Designing a minibinder against a GmrSD domain protein from Thermococcus celericrescens

The target is a protein from Thermococcus celericrescens that contains a GmrSD restriction endonuclease C-terminal domain, and the sequence used here may be just one domain of it.

Target sequence: MRGRNVNVLKRSGRQYLFILYLLMAQNGADDWAGHPITRVPYKDLARHHIFPKEFLNQNLVIDDPTDKEIAINNLGNITLIDKHMNSEIGDLPLHNEDAQRYSGEDRGYISKIGLSESTLEKHFIPLDPDLWKLENYEEFLRERMELIYSALKRTYPRITG

The starting binder has 90 residues: MLNFLKLKKEYKDEQKIFEKFVFKELLDAVKKYLDKKDKKKSKVSKKEAKKAIKFLKEIIKNIDDDDDDDDDDDDEEDDLFQTIAKIYLN

Predicted starting complex, target first:
Amino acid sequence: MRGRNVNVLKRSGRQYLFILYLLMAQNGADDWAGHPITRVPYKDLARHHIFPKEFLNQNLVIDDPTDKEIAINNLGNITLIDKHMNSEIGDLPLHNEDAQRYSGEDRGYISKIGLSESTLEKHFIPLDPDLWKLENYEEFLRERMELIYSALKRTYPRITG
Amino acid sequence: MLNFLKLKKEYKDEQKIFEKFVFKELLDAVKKYLDKKDKKKSKVSKKEAKKAIKFLKEIIKNIDDDDDDDDDDDDEEDDLFQTIAKIYLN
């Protein structure tokens, strides 16, 4: 299961996004606007790119455009949050260093909007800030998929026996 | 090239196993809901639950297909996912 490449734009990816939603909802995940993600219909949650899509388009170096789209839209880079919060974040990177370097902002969005470790954990976002840097994007994806996989095994223990 | 792109093929069977298990659990939950539905306080109609069952059976049937589904988002599918969520999470 480690390092799974799941493109949420494809049919199988949409099914895995729904599985992620179920795991997050059962763990009481917040939509980053102070409400549980179950407050609104599933279709009304924003598919938030944790490393923003345009930030990755401009700065992630992958030669093949199809491979780049798959990397950017990997399930490991997608979570579900409030639509207005998603718009407020825009293209601001999550880590302070990348926000400063690429956006001219003092803080990345994790710090700026004050996402707690509990909130990040319920979204299966790795807590190590070094993993929030562009240079570690591949490792971020791998670690987040491992967190999601571990949650899946805990929630459905009979999958693995 | 990101090395994680190589892992798709190596973990494809495990991905299918998880997908099958979770959607079978969802199917069982919707069937139980339909069998025990309280006519006064149903959050989901019998018609909606039957549509969700058909949708879940189709998902389970097609998991082993190695097709590349590049279809656009389908509002009907999202409504069916919402129906399933209402039943399963409550």

The site is mostly helical. One stretch of the target presents Y16, F18, I19 and L22, and another runs from E138 to K153, mixing hydrophobic and charged side chains. The binder lays its first helix across both, while its third helix, which follows a long acidic loop, reaches target F18, Y42 and K43. All structures and outcomes here are computed predictions, untested by experiment.

1. E14->R + Q15->L is predicted to strengthen binding. Both edits are in the binder's first helix. E14 has no lasting contact, whereas the arginine forms a salt bridge with target E146 and lies against target Y149. Q15 only grazes the target, while the leucine settles against target Y16. Complementary charge and a better hydrophobic fit are both plausible reasons, but the edits come together and the pose shifts, so neither can take sole credit. This becomes the working design.

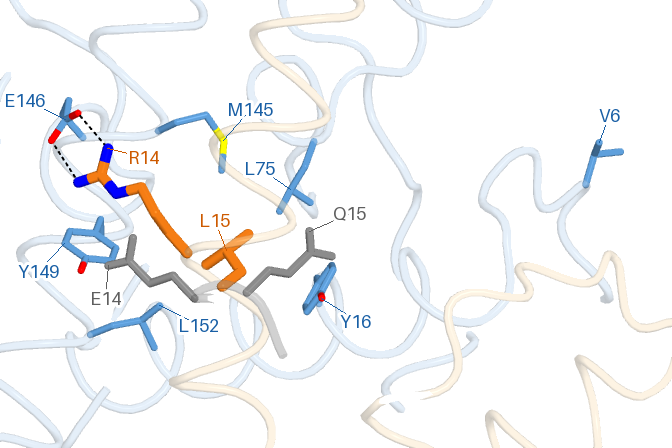
Binder edits E14->R and Q15->L near target Y16, E146 and Y149, with old side chains in gray, new ones in orange and target residues in blue. The close-ups each come from a single predicted structure, whose polar contacts are dashed; the text follows the consensus of the predictions, so the two can differ.

2. D70->S + D74->E leaves computed binding about where it is. In the binder's acidic loop, the serine gives up a marginal contact with target L9. The longer glutamate keeps the aspartate's contact with target R14 and adds a salt bridge to it. An exposed ion pair on a probably flexible loop may be worth little, and neither edit is kept.

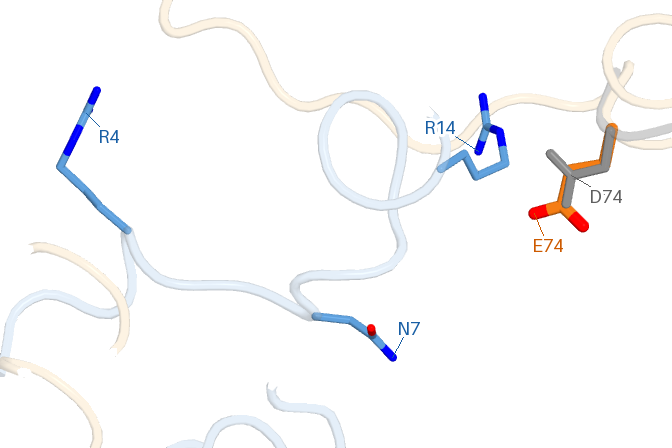
Binder edit D74->E with target R4, N7 and R14.

3. L7->A + L26->D is predicted to destabilize the complex. Binder L7, in the first helix, rests against target L141 and R142, and alanine is too short to reach either. Further along that helix, L26 meets target F18 and L22, which the aspartate hardly contacts. Two hydrophobic contacts are eroded at once, and a charge is placed beside a nonpolar patch. Either edit could account for the loss, and both leucines stay.

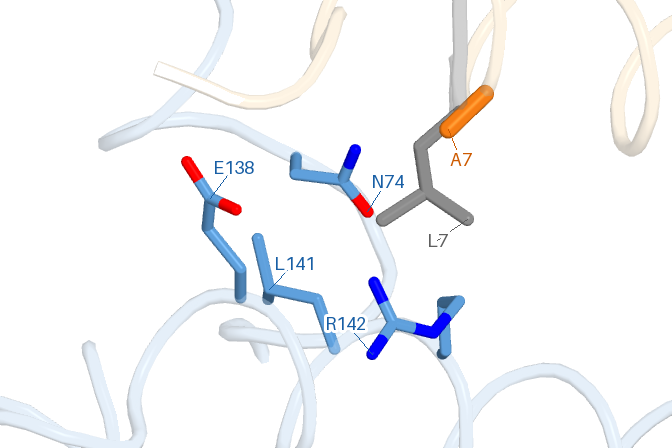
Binder edit L7->A with target N74, E138, L141 and R142.

4. L15->I + D75->E makes no real difference to predicted binding. The isoleucine stays against target Y16 and also reaches target L152, so this position seems to accept either aliphatic shape. At the start of the binder's third helix, E75 makes a salt bridge with target K43 where the aspartate has no steady partner. The extra contacts bring no evident benefit, and the working design stands.

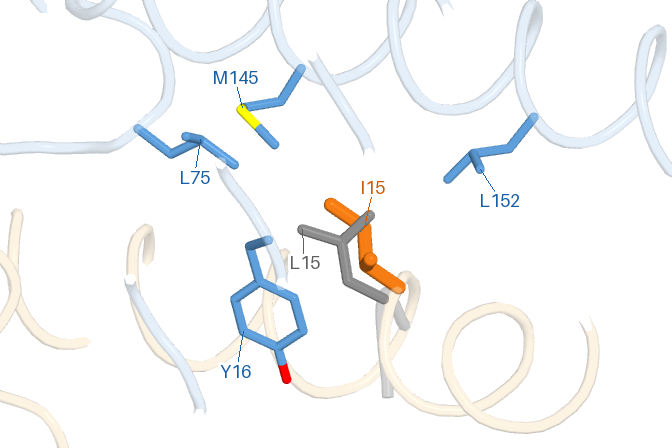
Binder edit L15->I with target Y16, L75, M145 and L152.

5. With E19->A + D69->E, computed binding holds roughly level. Binder E19 hydrogen-bonds to target Y16 and touches target I19, while alanine retains only a nonpolar contact with Y16. In the loop, position 69 loses its backbone hydrogen bond to target R11. Neither bond looks essential, although new contacts near the binder's N-terminus may compensate. The edits are set aside.

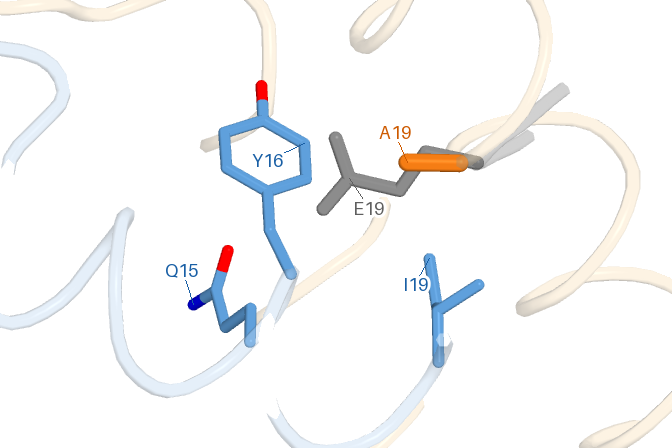
Binder edit E19->A with target Q15, Y16 and I19.

6. D72->S + E77->A is predicted to bind about as tightly as the working design. The alanine removes a salt bridge from the binder's third helix to target R14, while loop position 72, previously unengaged, hydrogen-bonds to that arginine through its backbone. One interaction may replace the other, or both may be minor. Neither edit is carried forward.

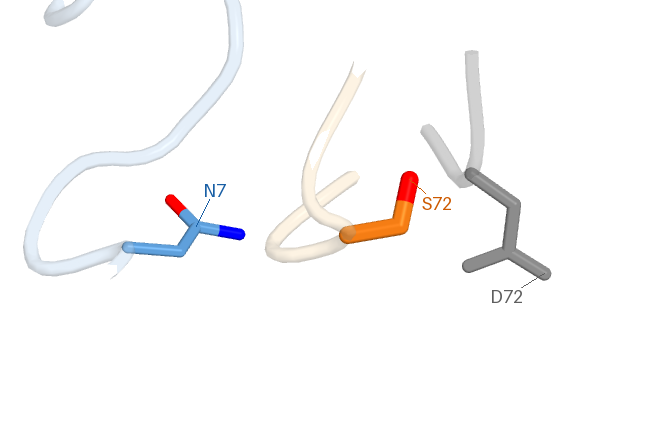
Binder edit D72->S near target N7, with the old binder laid onto the new pose.

7. D67->E + D75->S neither raises nor lowers computed binding appreciably. Binder D67 only brushes target R11, and the glutamate finds no regular partner. Position 75 has none as either aspartate or serine. With so little interface involved, the flat result is unsurprising, and the working design is unchanged.

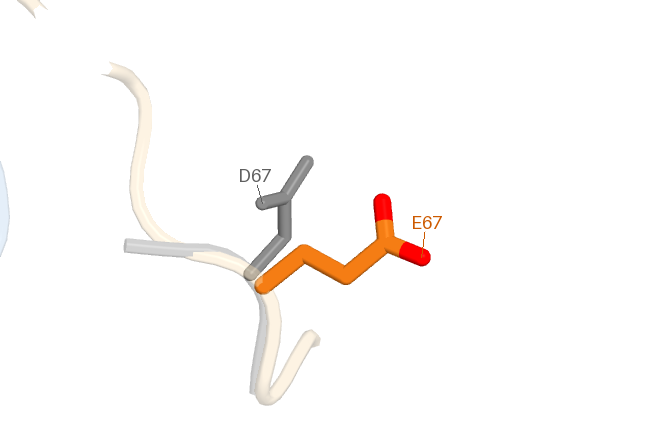
Binder edit D67->E, with no target residue close enough to be drawn.

8. For D74->E + L89->A, computed binding goes down. Binder L89, at the end of the third helix, nestles among target Y21, L22, A25 and Q26, and alanine keeps only a faint contact with L22. Neighboring binder Y88 also loses its hydrogen bond to target Y156. Position 74 touches target R14 before and after. Since D74->E is tolerated in design 2, the missing leucine bulk is the likelier cause. Both edits are dropped.

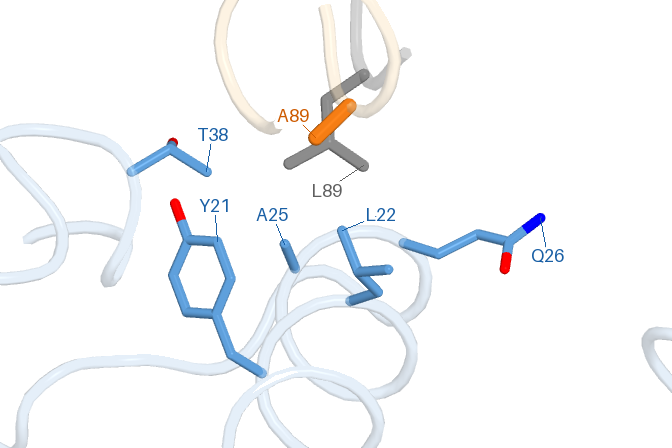
Binder edit L89->A with target Y21, L22, A25, Q26 and T38.

9. K8->E + Y11->Q has little net effect on the predicted stability of the complex. In the first helix, binder Y11 lies against target M145 and E146 and hydrogen-bonds to E146 and the backbone of R142. The glutamine keeps M145 but bonds instead to target N74 and, through its backbone, to target Y149. Binder E8 retains the lysine's contact with target I70 and adds hydrogen bonds to the backbone of target V6 and N7. One polar network appears to substitute for another, and the edits are not kept.

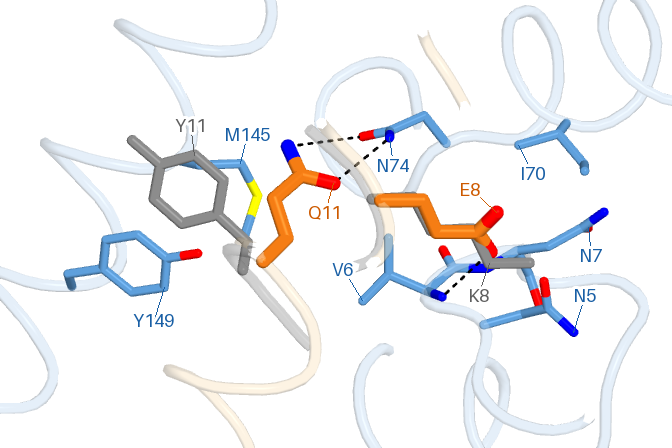
Binder edits K8->E and Y11->Q with target V6, N7, I70, N74, M145 and Y149.

10. I17->N + F21->V leaves predicted binding essentially unchanged. Both first-helix positions face the target's C-terminal tail. The asparagine loses the isoleucine's contact with target G161, while the valine keeps target I159 and adds R158. This edge of the site does not seem to need large hydrophobic side chains, and the working design stays as it is.

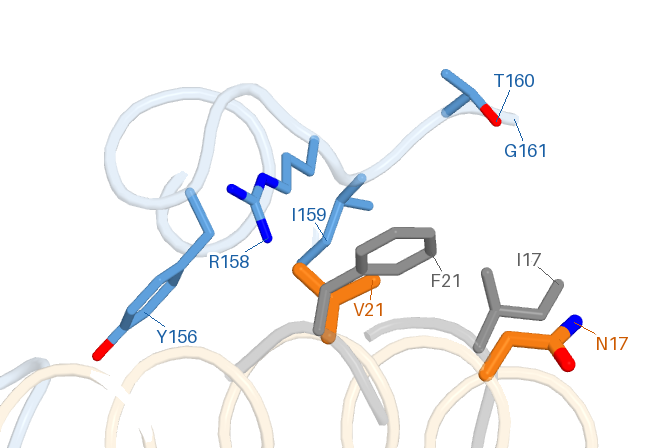
Binder edits I17->N and F21->V with target Y156, R158, I159 and G161.

11. L2->S + F18->E is predicted to stabilize the complex. At the binder's N-terminus, the serine sits against target D67, which the leucine scarcely reaches. In the first helix, E18 keeps the phenylalanine's contacts with target Y149, L152 and K153 but loses I159. Elsewhere, binder L15 gains target M145 and binder F21 gains target R158. Polar side chains may suit these spots beside charged residues, but no salt bridge to K153 appears, and the contacts do not fully explain the gain or assign it to one edit. Both enter the working design.

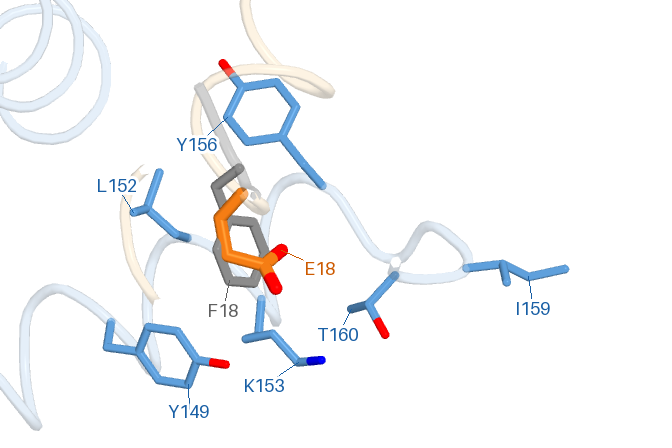
Binder edit F18->E with target Y149, L152, K153 and I159.

12. R14->E + E19->M is predicted to weaken binding. Returning binder position 14 to glutamate removes the salt bridge with target E146 and the contact with Y149, and the acid pairs with target R2 instead. Binder Y11 loses its hold on E146 too. The methionine extends position 19 from target Y16 to I19 and L152, without rescuing the design. Taken with design 1, this suggests that arginine suits position 14, though a cost from methionine cannot be excluded. The working design keeps R14 and E19.

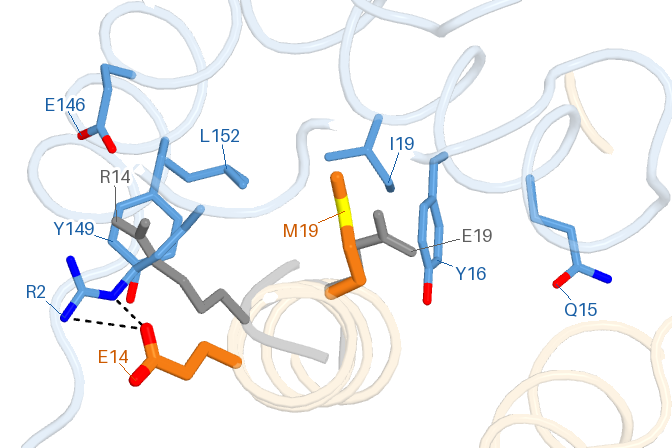
Binder edits R14->E and E19->M with target R2, Y16, I19, E146, Y149 and L152.

13. After D79->E + Q82->T, computed binding is much the same. These third-helix edits largely preserve the existing chemistry. Either acid at binder position 79 forms a salt bridge with target K43. The threonine stays against target P41, and its hydrogen bond goes to the backbone of target K43 where the glutamine uses that of Y42. Neither edit is adopted.

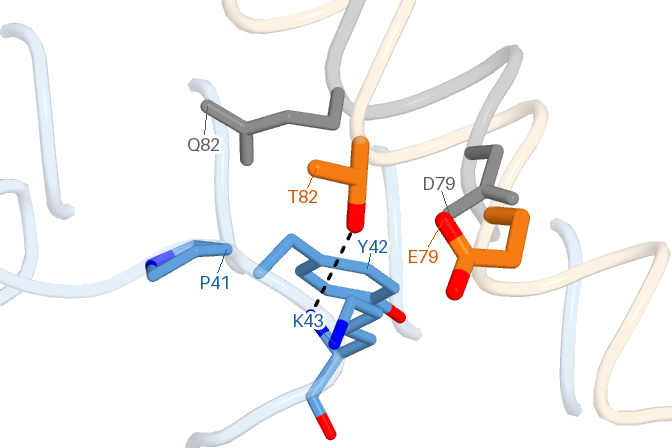
Binder edits D79->E and Q82->T with target P41, Y42 and K43.

14. D74->E + Q82->T is predicted to bind neither more tightly nor more weakly. Binder D74 has no steady contact in the current working design, and the glutamate reaches target N7 and forms a salt bridge with target R14. The threonine behaves as in design 13. As in design 2, an added loop salt bridge yields no overall gain, so the working design remains.

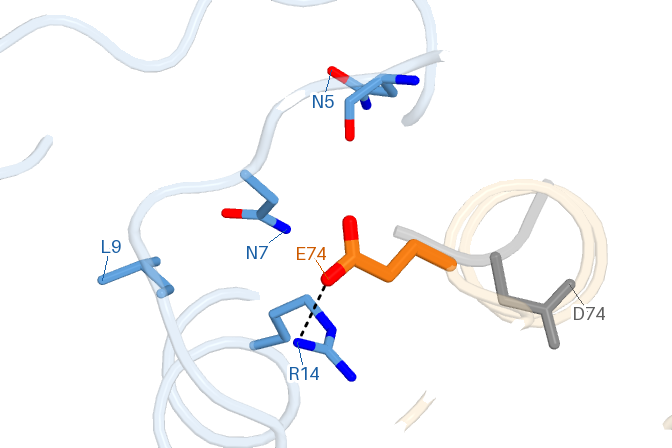
Binder edit D74->E with target N5, N7, L9 and R14.

15. L7->A + I17->V is predicted to bind more weakly. The alanine again loses target L141 and R142, while position 17 goes from no steady contact to a glancing one with target R158. The pose shifts, breaking the salt bridge from binder E10 to target R142 and the contacts of binder Y11 with target E146. Because L7->A is shared with design 3, and position 17 tolerates a change in design 10, the leucine probably anchors this end of the helix. The edits are discarded.

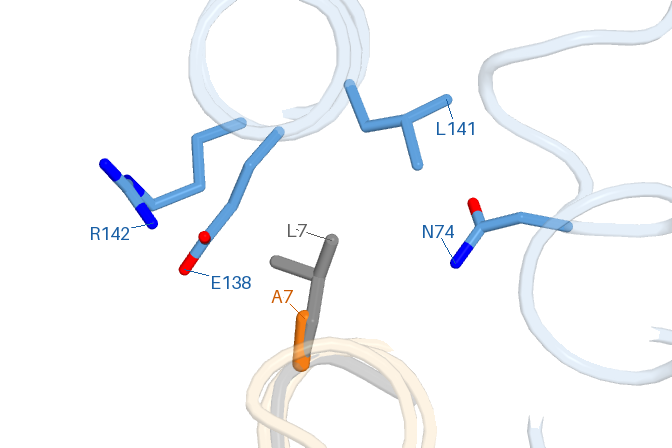
Binder edit L7->A with target N74, E138, L141 and R142.

The best overall is design 11, which carries L2->S + E14->R + Q15->L + F18->E. It is predicted to bind far more tightly than the starting design, with a confidently modelled interface.

Final sequence: MSNFLKLKKEYKDRLKIEEKFVFKELLDAVKKYLDKKDKKKSKVSKKEAKKAIKFLKEIIKNIDDDDDDDDDDDDEEDDLFQTIAKIYLN

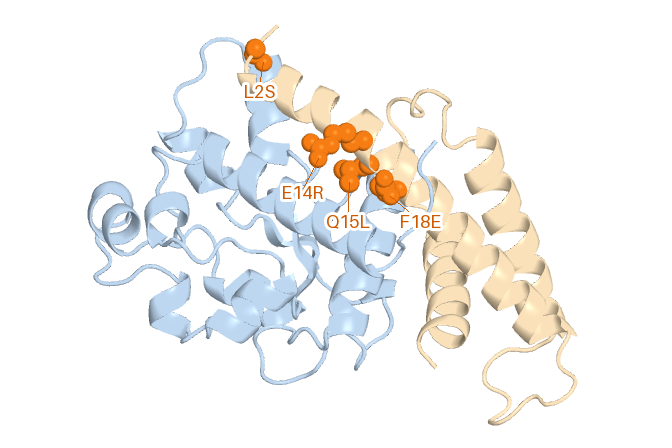
The final complex, with the target in pale blue, the binder in pale orange and side chains that differ from the start as orange spheres.

For this target, the predictions favor a binder with hydrophobic anchors on two helices: leucine at position 7 against target L141 and R142, and leucine at 89 among target Y21, L22, A25 and Q26. Between them, they favor arginine at binder position 14, facing target E146 and Y149, and leucine or isoleucine at 15 against target Y16. Serine at 2 and glutamate at 18 are favored as a pair. Binder F4, V22, F23 and F81 supply further nonpolar contacts, but no edit tests them.

The acidic loop, binder position 21 and the polar contacts around target K43 tolerate the substitutions tried, and extra salt bridges to target R14 or K43 bring no clear predicted gain. The changes to avoid, each seen alongside a second edit, are shrinking binder L7 or L89 to alanine, placing an acid at position 14 and, less certainly, putting aspartate in place of L26 beside target F18 and L22.